Interviewer: A glutamate sits at the edge of a greasy helical face on our target, a YcxB-like C-terminal domain-containing protein from Alteromonadales.

The target reads: MTISYQFTLDKAYLEECFDESLPHSPHQTPKYGFAGSFIGIGMGLIIFTDIGGVAPYIMVGLGILEFISFYYRRPWWLTRQMWSRASNSTVTITLNEDGIESKNPYTESLLEWDQIKEIIHTPKGMLFVNYKGQQTYLSKAFMPADSESYIEKQIAVYKVKITR

The starting minibinder reads: DEVAVLRIILAPLKKRLEDQRERYGPGPDRDEIERIIEAGPRSDEELIRVIGAAAFAIYFIPPPI

In silico complex, binder last:
């Protein structure tokens, strides 16, 4: 038995993908220790020492960049994805006995059922985590009605953690 | 001293690049970063370029979906 469906990888889908996966990201806060120490040490070297060169200024800049990078991670991620050739393309998802096949005009990939460590149910979709920590998001809005039961059937023989 | 400051900057960047490579694939030239940690940069321009490439890889290449 094989289930197949399509969706367009548009900005709305990418926004849903980021927003639904964000609570499960390992990076929930800025690295305050890194940022604070680099700014503090860098400024201290600039103000209180004769050390020359660009290194203390680089320290301050990297500390500031950590905060900027964290607080603007959503628009940056969305912009990078929208620049990709796959954006606004039609993605075909195929659920079969081998796993979850994802195909667009430029690439195809397969997430095998035995490589899935955890499935996280989000309000609008499902987030598949493999043993390498990579996350794959599938929106429920485009799934055929029997897709969730099919997935549960396929993973039944594996030790997959289900988080609801 | 200047060497100590360079190690304070570059060691955490190298660590973060190594962590990123394990999850997201290859980043900027690791050998160049290691050489600068060991022997120091040849110039300020080289240091800025290498750190800029590292920072770009760490902060501006987003994780995959």
């Amino acid at each position: 038995m094989t289930i197949s469906y399509q969706f367009t990888l548009d900005k709305a889908y990418l926004e849903e993908c980021f927003d639904e996966s964000l609570p499960h990201s390992p990076h929930q806060t800025p690295k305050y220790g890194f940022a604070g120490s680099f700014i503090g040490i860098g400024m201290g070297l600039i103000i209180f020492t004769d050390i020359g060169g660009v290194a203390p200024y680089i320290m301050v800049g990297l500390g500031i960049l950590e905060f900027i990078s964290f607080y603007y991670r959503r628009p940056w991620w969305l912009t990078r994805q929208m620049w990709s050739r796959a954006s606004n393309s039609t993605v075909t998802i195929t659920l079969n006995e081998d796993g979850i096949e994802s195909k667009n005009p430029y690439t195809e990939s397969l997430l095998e059922w035995d490589q899935i460590k955890e499935i996280i149910h989000t309000p609008k979709g499902m987030l598949f985590v493999n043993y390498k920590g990579q996350q794959t998001y599938l929106s429920k809005a485009f799934m055929p009605a029997d897709s969730e039961s099919y997935i549960e059937k396929q993973i039944a023989v594996y030790k997959v953690k289900i988080t609801r | 001293d200047e060497v100590a400051v360079l190690r304070i900057i570059l060691a955490p960047l190298k660590k973060r690049l190594e962590d990123q490579r394990e999850r997201y694939g290859p980043g900027p030239d690791r050998d160049e970063i290691e050489r600068i940690i060991e022997a120091g940069p040849r110039s300020d321009e080289e240091l800025i370029r290498v750190i800029g490439a590292a920072a770009f890889a760490i902060y501006f290449i987003p994780p995959p979906i």

How do they meet?

Designer: The structures and binding changes are all computed from modelled interfaces, not measured. That glutamate, target Glu66, pairs with binder Arg16 and Tyr59. The binder's first and third helices cover hydrophobic side chains, and its tail reaches target Trp77.

Interviewer: What does L13P+R16E do?

Designer: It brings a predicted loss, with no reliable placement. Binder Arg16 forms a salt bridge to Glu66, which glutamate would probably repel, while proline may disrupt the first helix. Either could be responsible.

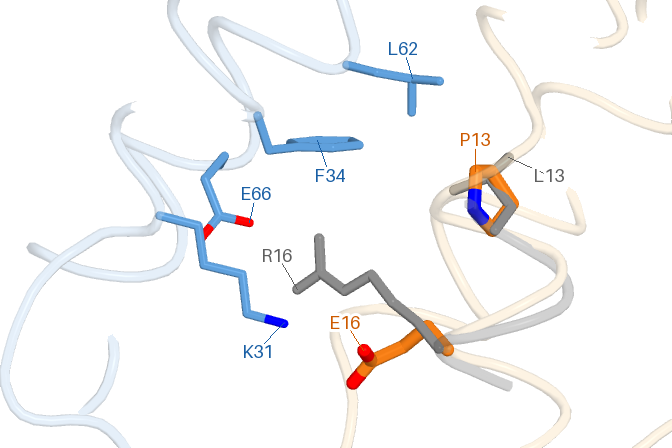
L13P+R16E overlaid on the earlier pose, with old side chains gray, new ones orange, and target Lys31, Phe34, Leu62 and Glu66 blue. Each close-up shows one of several predicted models, with close polar atoms joined by dashes; the discussion ignores those that don't recur across predictions.

Interviewer: And E2M+P62W?

Designer: The modelled interaction gets weaker. Binder Glu2 only grazes target Ile51, whereas the tail's Pro62 rests against target Trp77 and Arg80. Tryptophan might crowd them, though the new arrangement is uncertain.

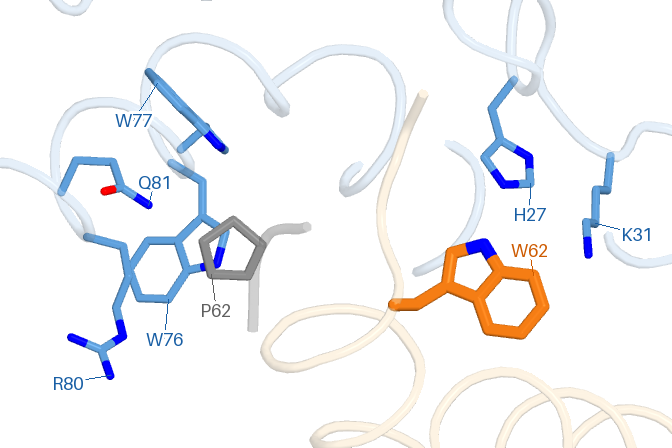
P62W overlaid on the earlier pose, near target Trp77 and Arg80.

Interviewer: How about R16N+Y59L?

Designer: Predicted affinity decreases. Binder Tyr59 lies against target Leu65 and Ser69 and hydrogen-bonds to Glu66. No dependable structure emerges, but shortening both of Glu66's partners plausibly leaves it unsatisfied.

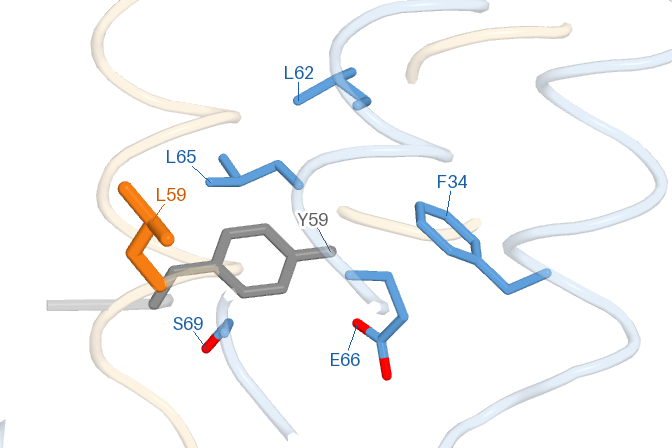
Y59L overlaid on the earlier pose, near target Leu65, Glu66 and Ser69.

Interviewer: What about E2M+I61V?

Designer: Predicted affinity is about unchanged, so the start remains the incumbent. Met2 settles against target Ile51, but binder Val5 leaves target Ala55, and position 61 loses its faint touch on target Trp76.

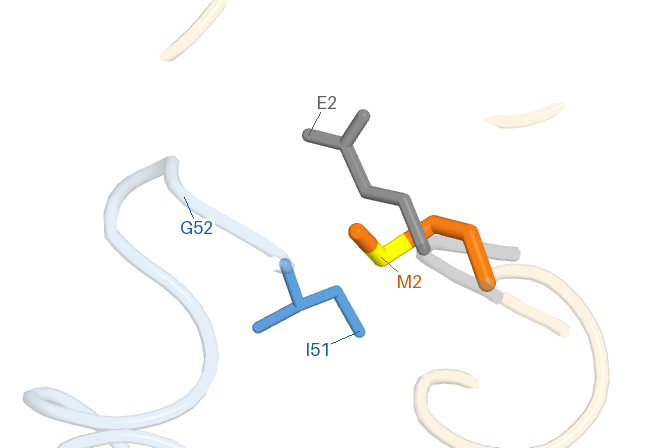
E2M beside target Ile51 and Gly52.

Interviewer: And L47F+A55R, in the third helix?

Designer: That candidate is a poorer predicted binder, without a trustworthy pose. Binder Leu47 meets target Ile58, and binder Ala55 brushes target Leu62 and Leu65. Added bulk or charge may suit that greasy surface badly.

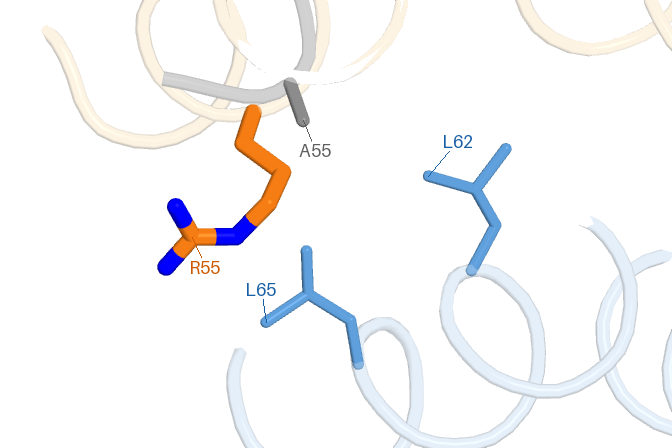
A55R overlaid on the earlier pose, near target Leu62 and Leu65.

Interviewer: What comes of I48L+F60I?

Designer: It is expected to reduce affinity. Binder Ile48 contacts target Val54, while Phe60 leans on target Leu65 and Trp76. The new contacts are unresolved, but both replacements stay hydrophobic, suggesting that shape matters too.

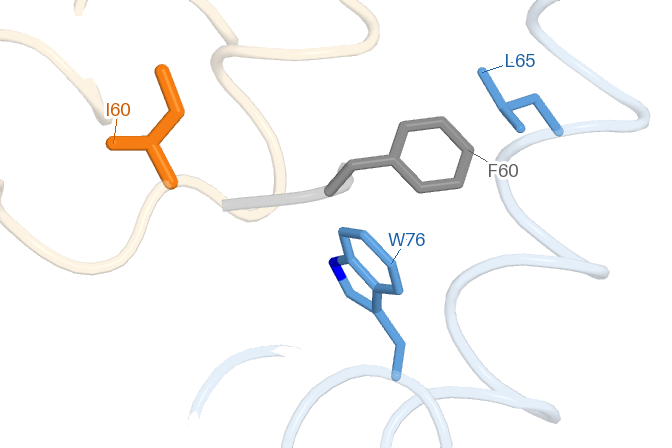
F60I overlaid on the earlier pose, near target Leu65 and Trp76.

Interviewer: And I9K+Y59E?

Designer: A predicted loss, again with uncertain geometry. Binder Ile9 nestles among target Ala55, Ile58 and Met59, where burying lysine would probably be costly. Glutamate at 59 could also repel target Glu66.

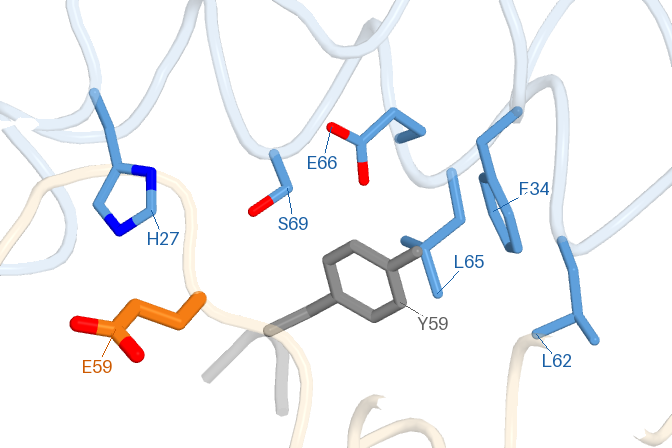
Y59E overlaid on the earlier pose, near target Leu65, Glu66 and Ser69.

Interviewer: How does D1S+G27S fare?

Designer: It gives a large predicted gain and becomes the incumbent. Neither loop serine's contacts explain this: position 1 still grazes target Ile51, and 27 has no steady partner. However, binder Glu2 now meets target Gly53 and hydrogen-bonds to the backbone of Val54 and Ala55, possibly capping that helix. Meanwhile, binder Ile9 leaves target Ala55, and binder Leu47 and Ile51 leave target Ile58.

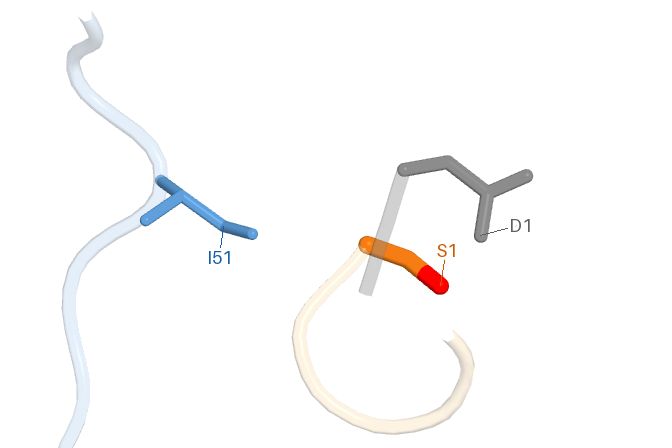
D1S beside target Ile51.

Interviewer: From there, what does R16W do?

Designer: Predicted affinity decreases sharply, and the binder cannot be placed reliably. Tryptophan removes a positive charge near target Lys31 but cannot form the salt bridge to Glu66, which apparently matters more. Its bulk may also interfere.

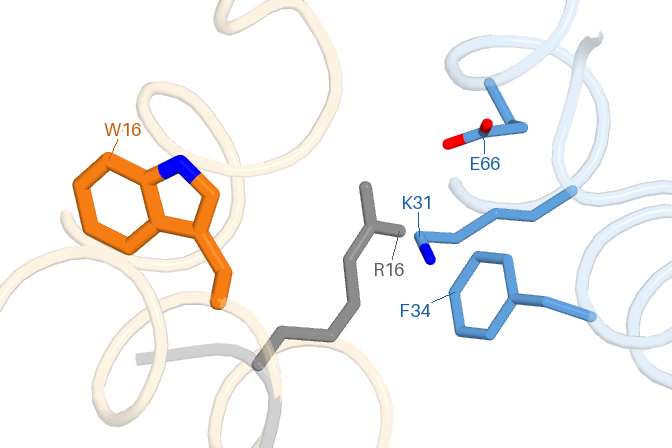
R16W overlaid on the earlier pose, near target Lys31, Phe34 and Glu66.

Interviewer: And Y24S?

Designer: The modelled interaction gets much weaker. Binder Tyr24, in a loop, has a backbone hydrogen bond with target Gln134; serine has no lasting contact. Glu2's new contacts vanish too, and the earlier hydrophobic packing returns. Perhaps a large side chain here helps set the binder's orientation.

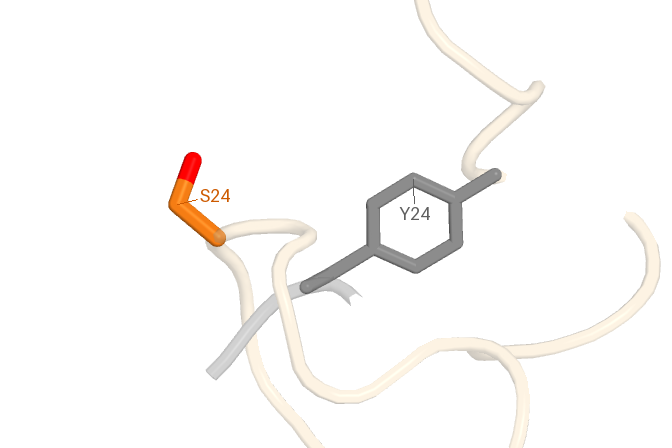
Y24S with the old binder overlaid on the new pose, and no target residue near enough to draw.

Interviewer: What about V5E+I65R?

Designer: A large predicted loss. Binder position 5 keeps target Ile51 but loses Leu45 and Ala55, while 65 trades target Phe18 and Ser21 for Leu9 and Cys17. Glu2's hydrogen bonds disappear, although binder Arg23 gains one to target His27. Both mutations put charge in largely nonpolar surroundings, so either may contribute.

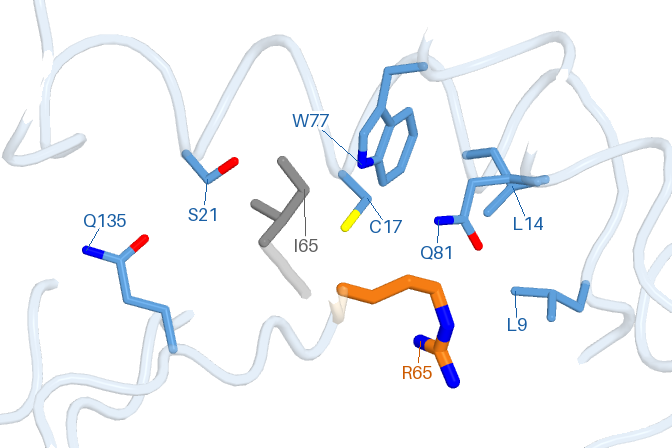
I65R among target Leu9, Cys17, Ser21 and Trp77.

Interviewer: And I65L alone?

Designer: It is a poorer predicted binder. Leucine keeps target Ser21 and adds a backbone hydrogen bond with Ser25, but loses Phe18 and Trp77. Binder Ile48 also leaves target Ile58. Isoleucine's branching seems to fit the aromatic patch better.

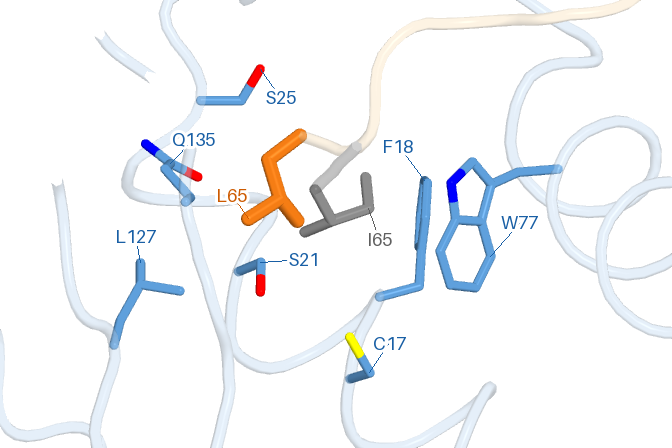
I65L among target Phe18, Ser21, Ser25 and Trp77.

Interviewer: What happens with I9Y+F60M?

Designer: It is expected to reduce affinity greatly, and no clear pose results. Tyrosine may be too large for Ile9's place among target Phe38, Ile58 and Met59, while methionine removes the ring lying against target Leu65 and Trp76.

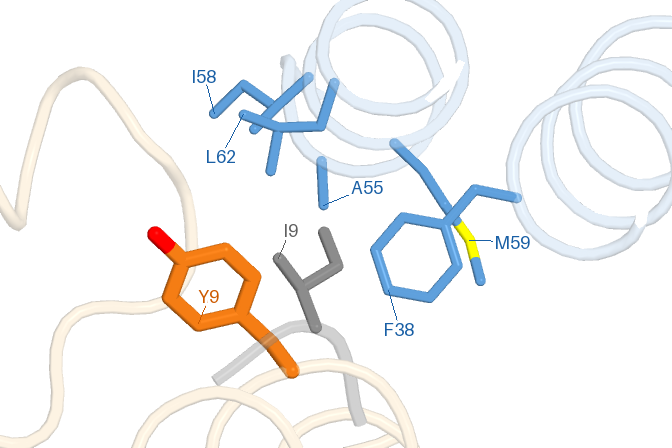
I9Y overlaid on the earlier pose, near target Phe38, Ile58 and Met59.

Interviewer: And P63H, in the tail?

Designer: Predicted affinity increases, and the mutation is kept. Proline only skims target Trp77. Histidine rests against target Arg80 and hydrogen-bonds to it, with backbone hydrogen bonds to Trp77 and Gln81. A polar ring and a freer backbone probably both help. Elsewhere, binder Leu13 gains target Leu62 and binder Arg23 gains target His27, while Phe60 loses target Leu65.

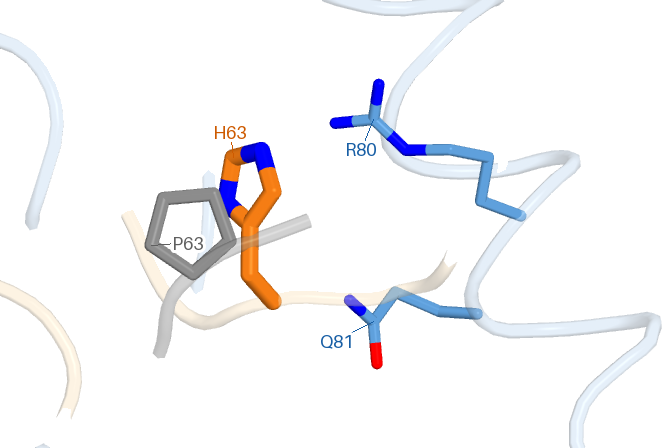
P63H beside target Arg80 and Gln81.

Interviewer: How about S1F?

Designer: That candidate is a far poorer predicted binder. Ser1 hardly reaches target Ile51, and the mutant has no dependable pose, so the contacts do not explain the drop.

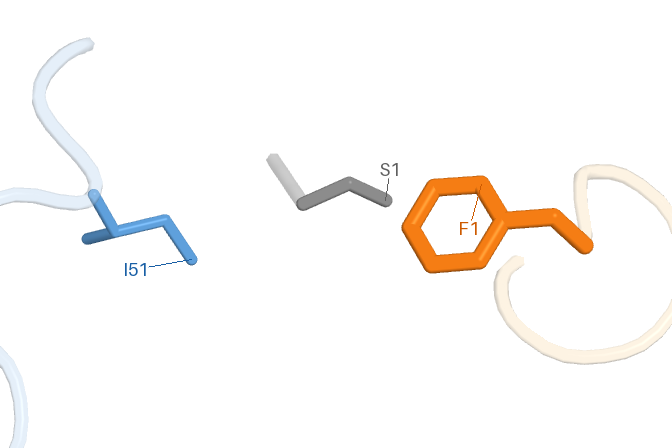
S1F overlaid on the earlier pose, near target Ile51.

Interviewer: And Y24M+I61L?

Designer: The modelled interaction gets stronger, and both are kept. In the incumbent, Tyr24 only brushes target His27 and Gln134, as Ile61 does target Arg80. Met24 makes a backbone hydrogen bond with Gln134, and Leu61 does so with Arg80. Binder Arg16 also gains target Phe34, while Ile65 loses target Ser21. The loops may sit better, but neither mutation can take sole credit.

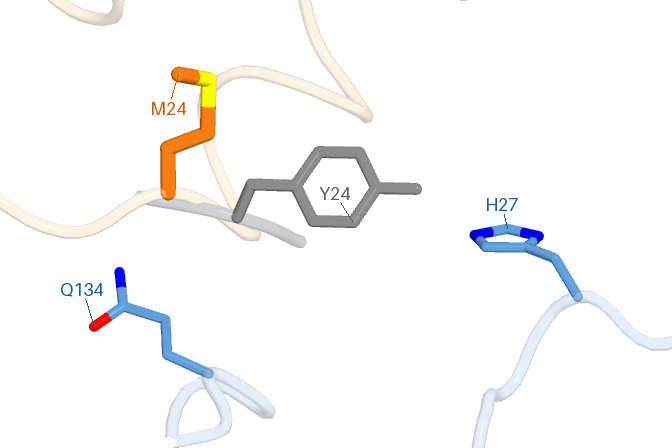
Y24M beside target His27 and Gln134.

Interviewer: Which candidate ranks highest overall?

Designer: The one carrying D1S+Y24M+G27S+I61L+P63H, a far better predicted binder than the start.

Its sequence is: SEVAVLRIILAPLKKRLEDQRERMGPSPDRDEIERIIEAGPRSDEELIRVIGAAAFAIYFLPHPI

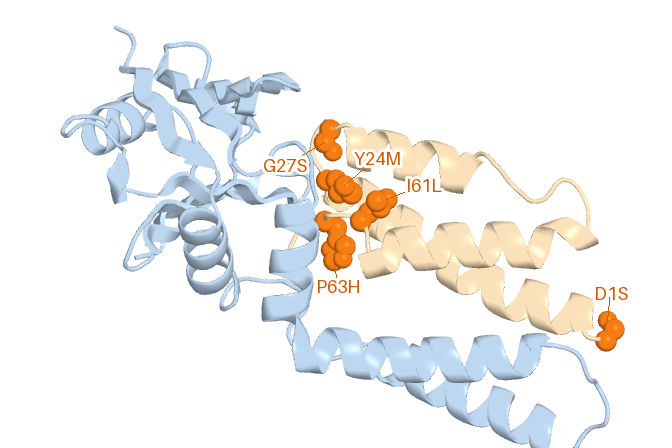
The final complex, with the target pale blue, the binder pale orange and side chains differing from the start as orange spheres.

Interviewer: So what does this target want from a binder?

Designer: The predictions favor compact hydrophobic side chains at binder positions 5 and 9, Arg16 and Tyr59 around target Glu66, and phenylalanine at 60 against target Trp76, though only Arg16 among these is varied alone. In the tail, they favor histidine at 63 beside target Arg80 and isoleucine at 65 on the aromatic patch. Serines at 1 and 27 are favored as a pair, with Glu2 bonding to the target's backbone, and Met24 with Leu61 as another.

They argue against charge on the greasy face, acids facing Glu66, proline at 13, bulky rings at 1 or 16, and shrinking position 24 to serine.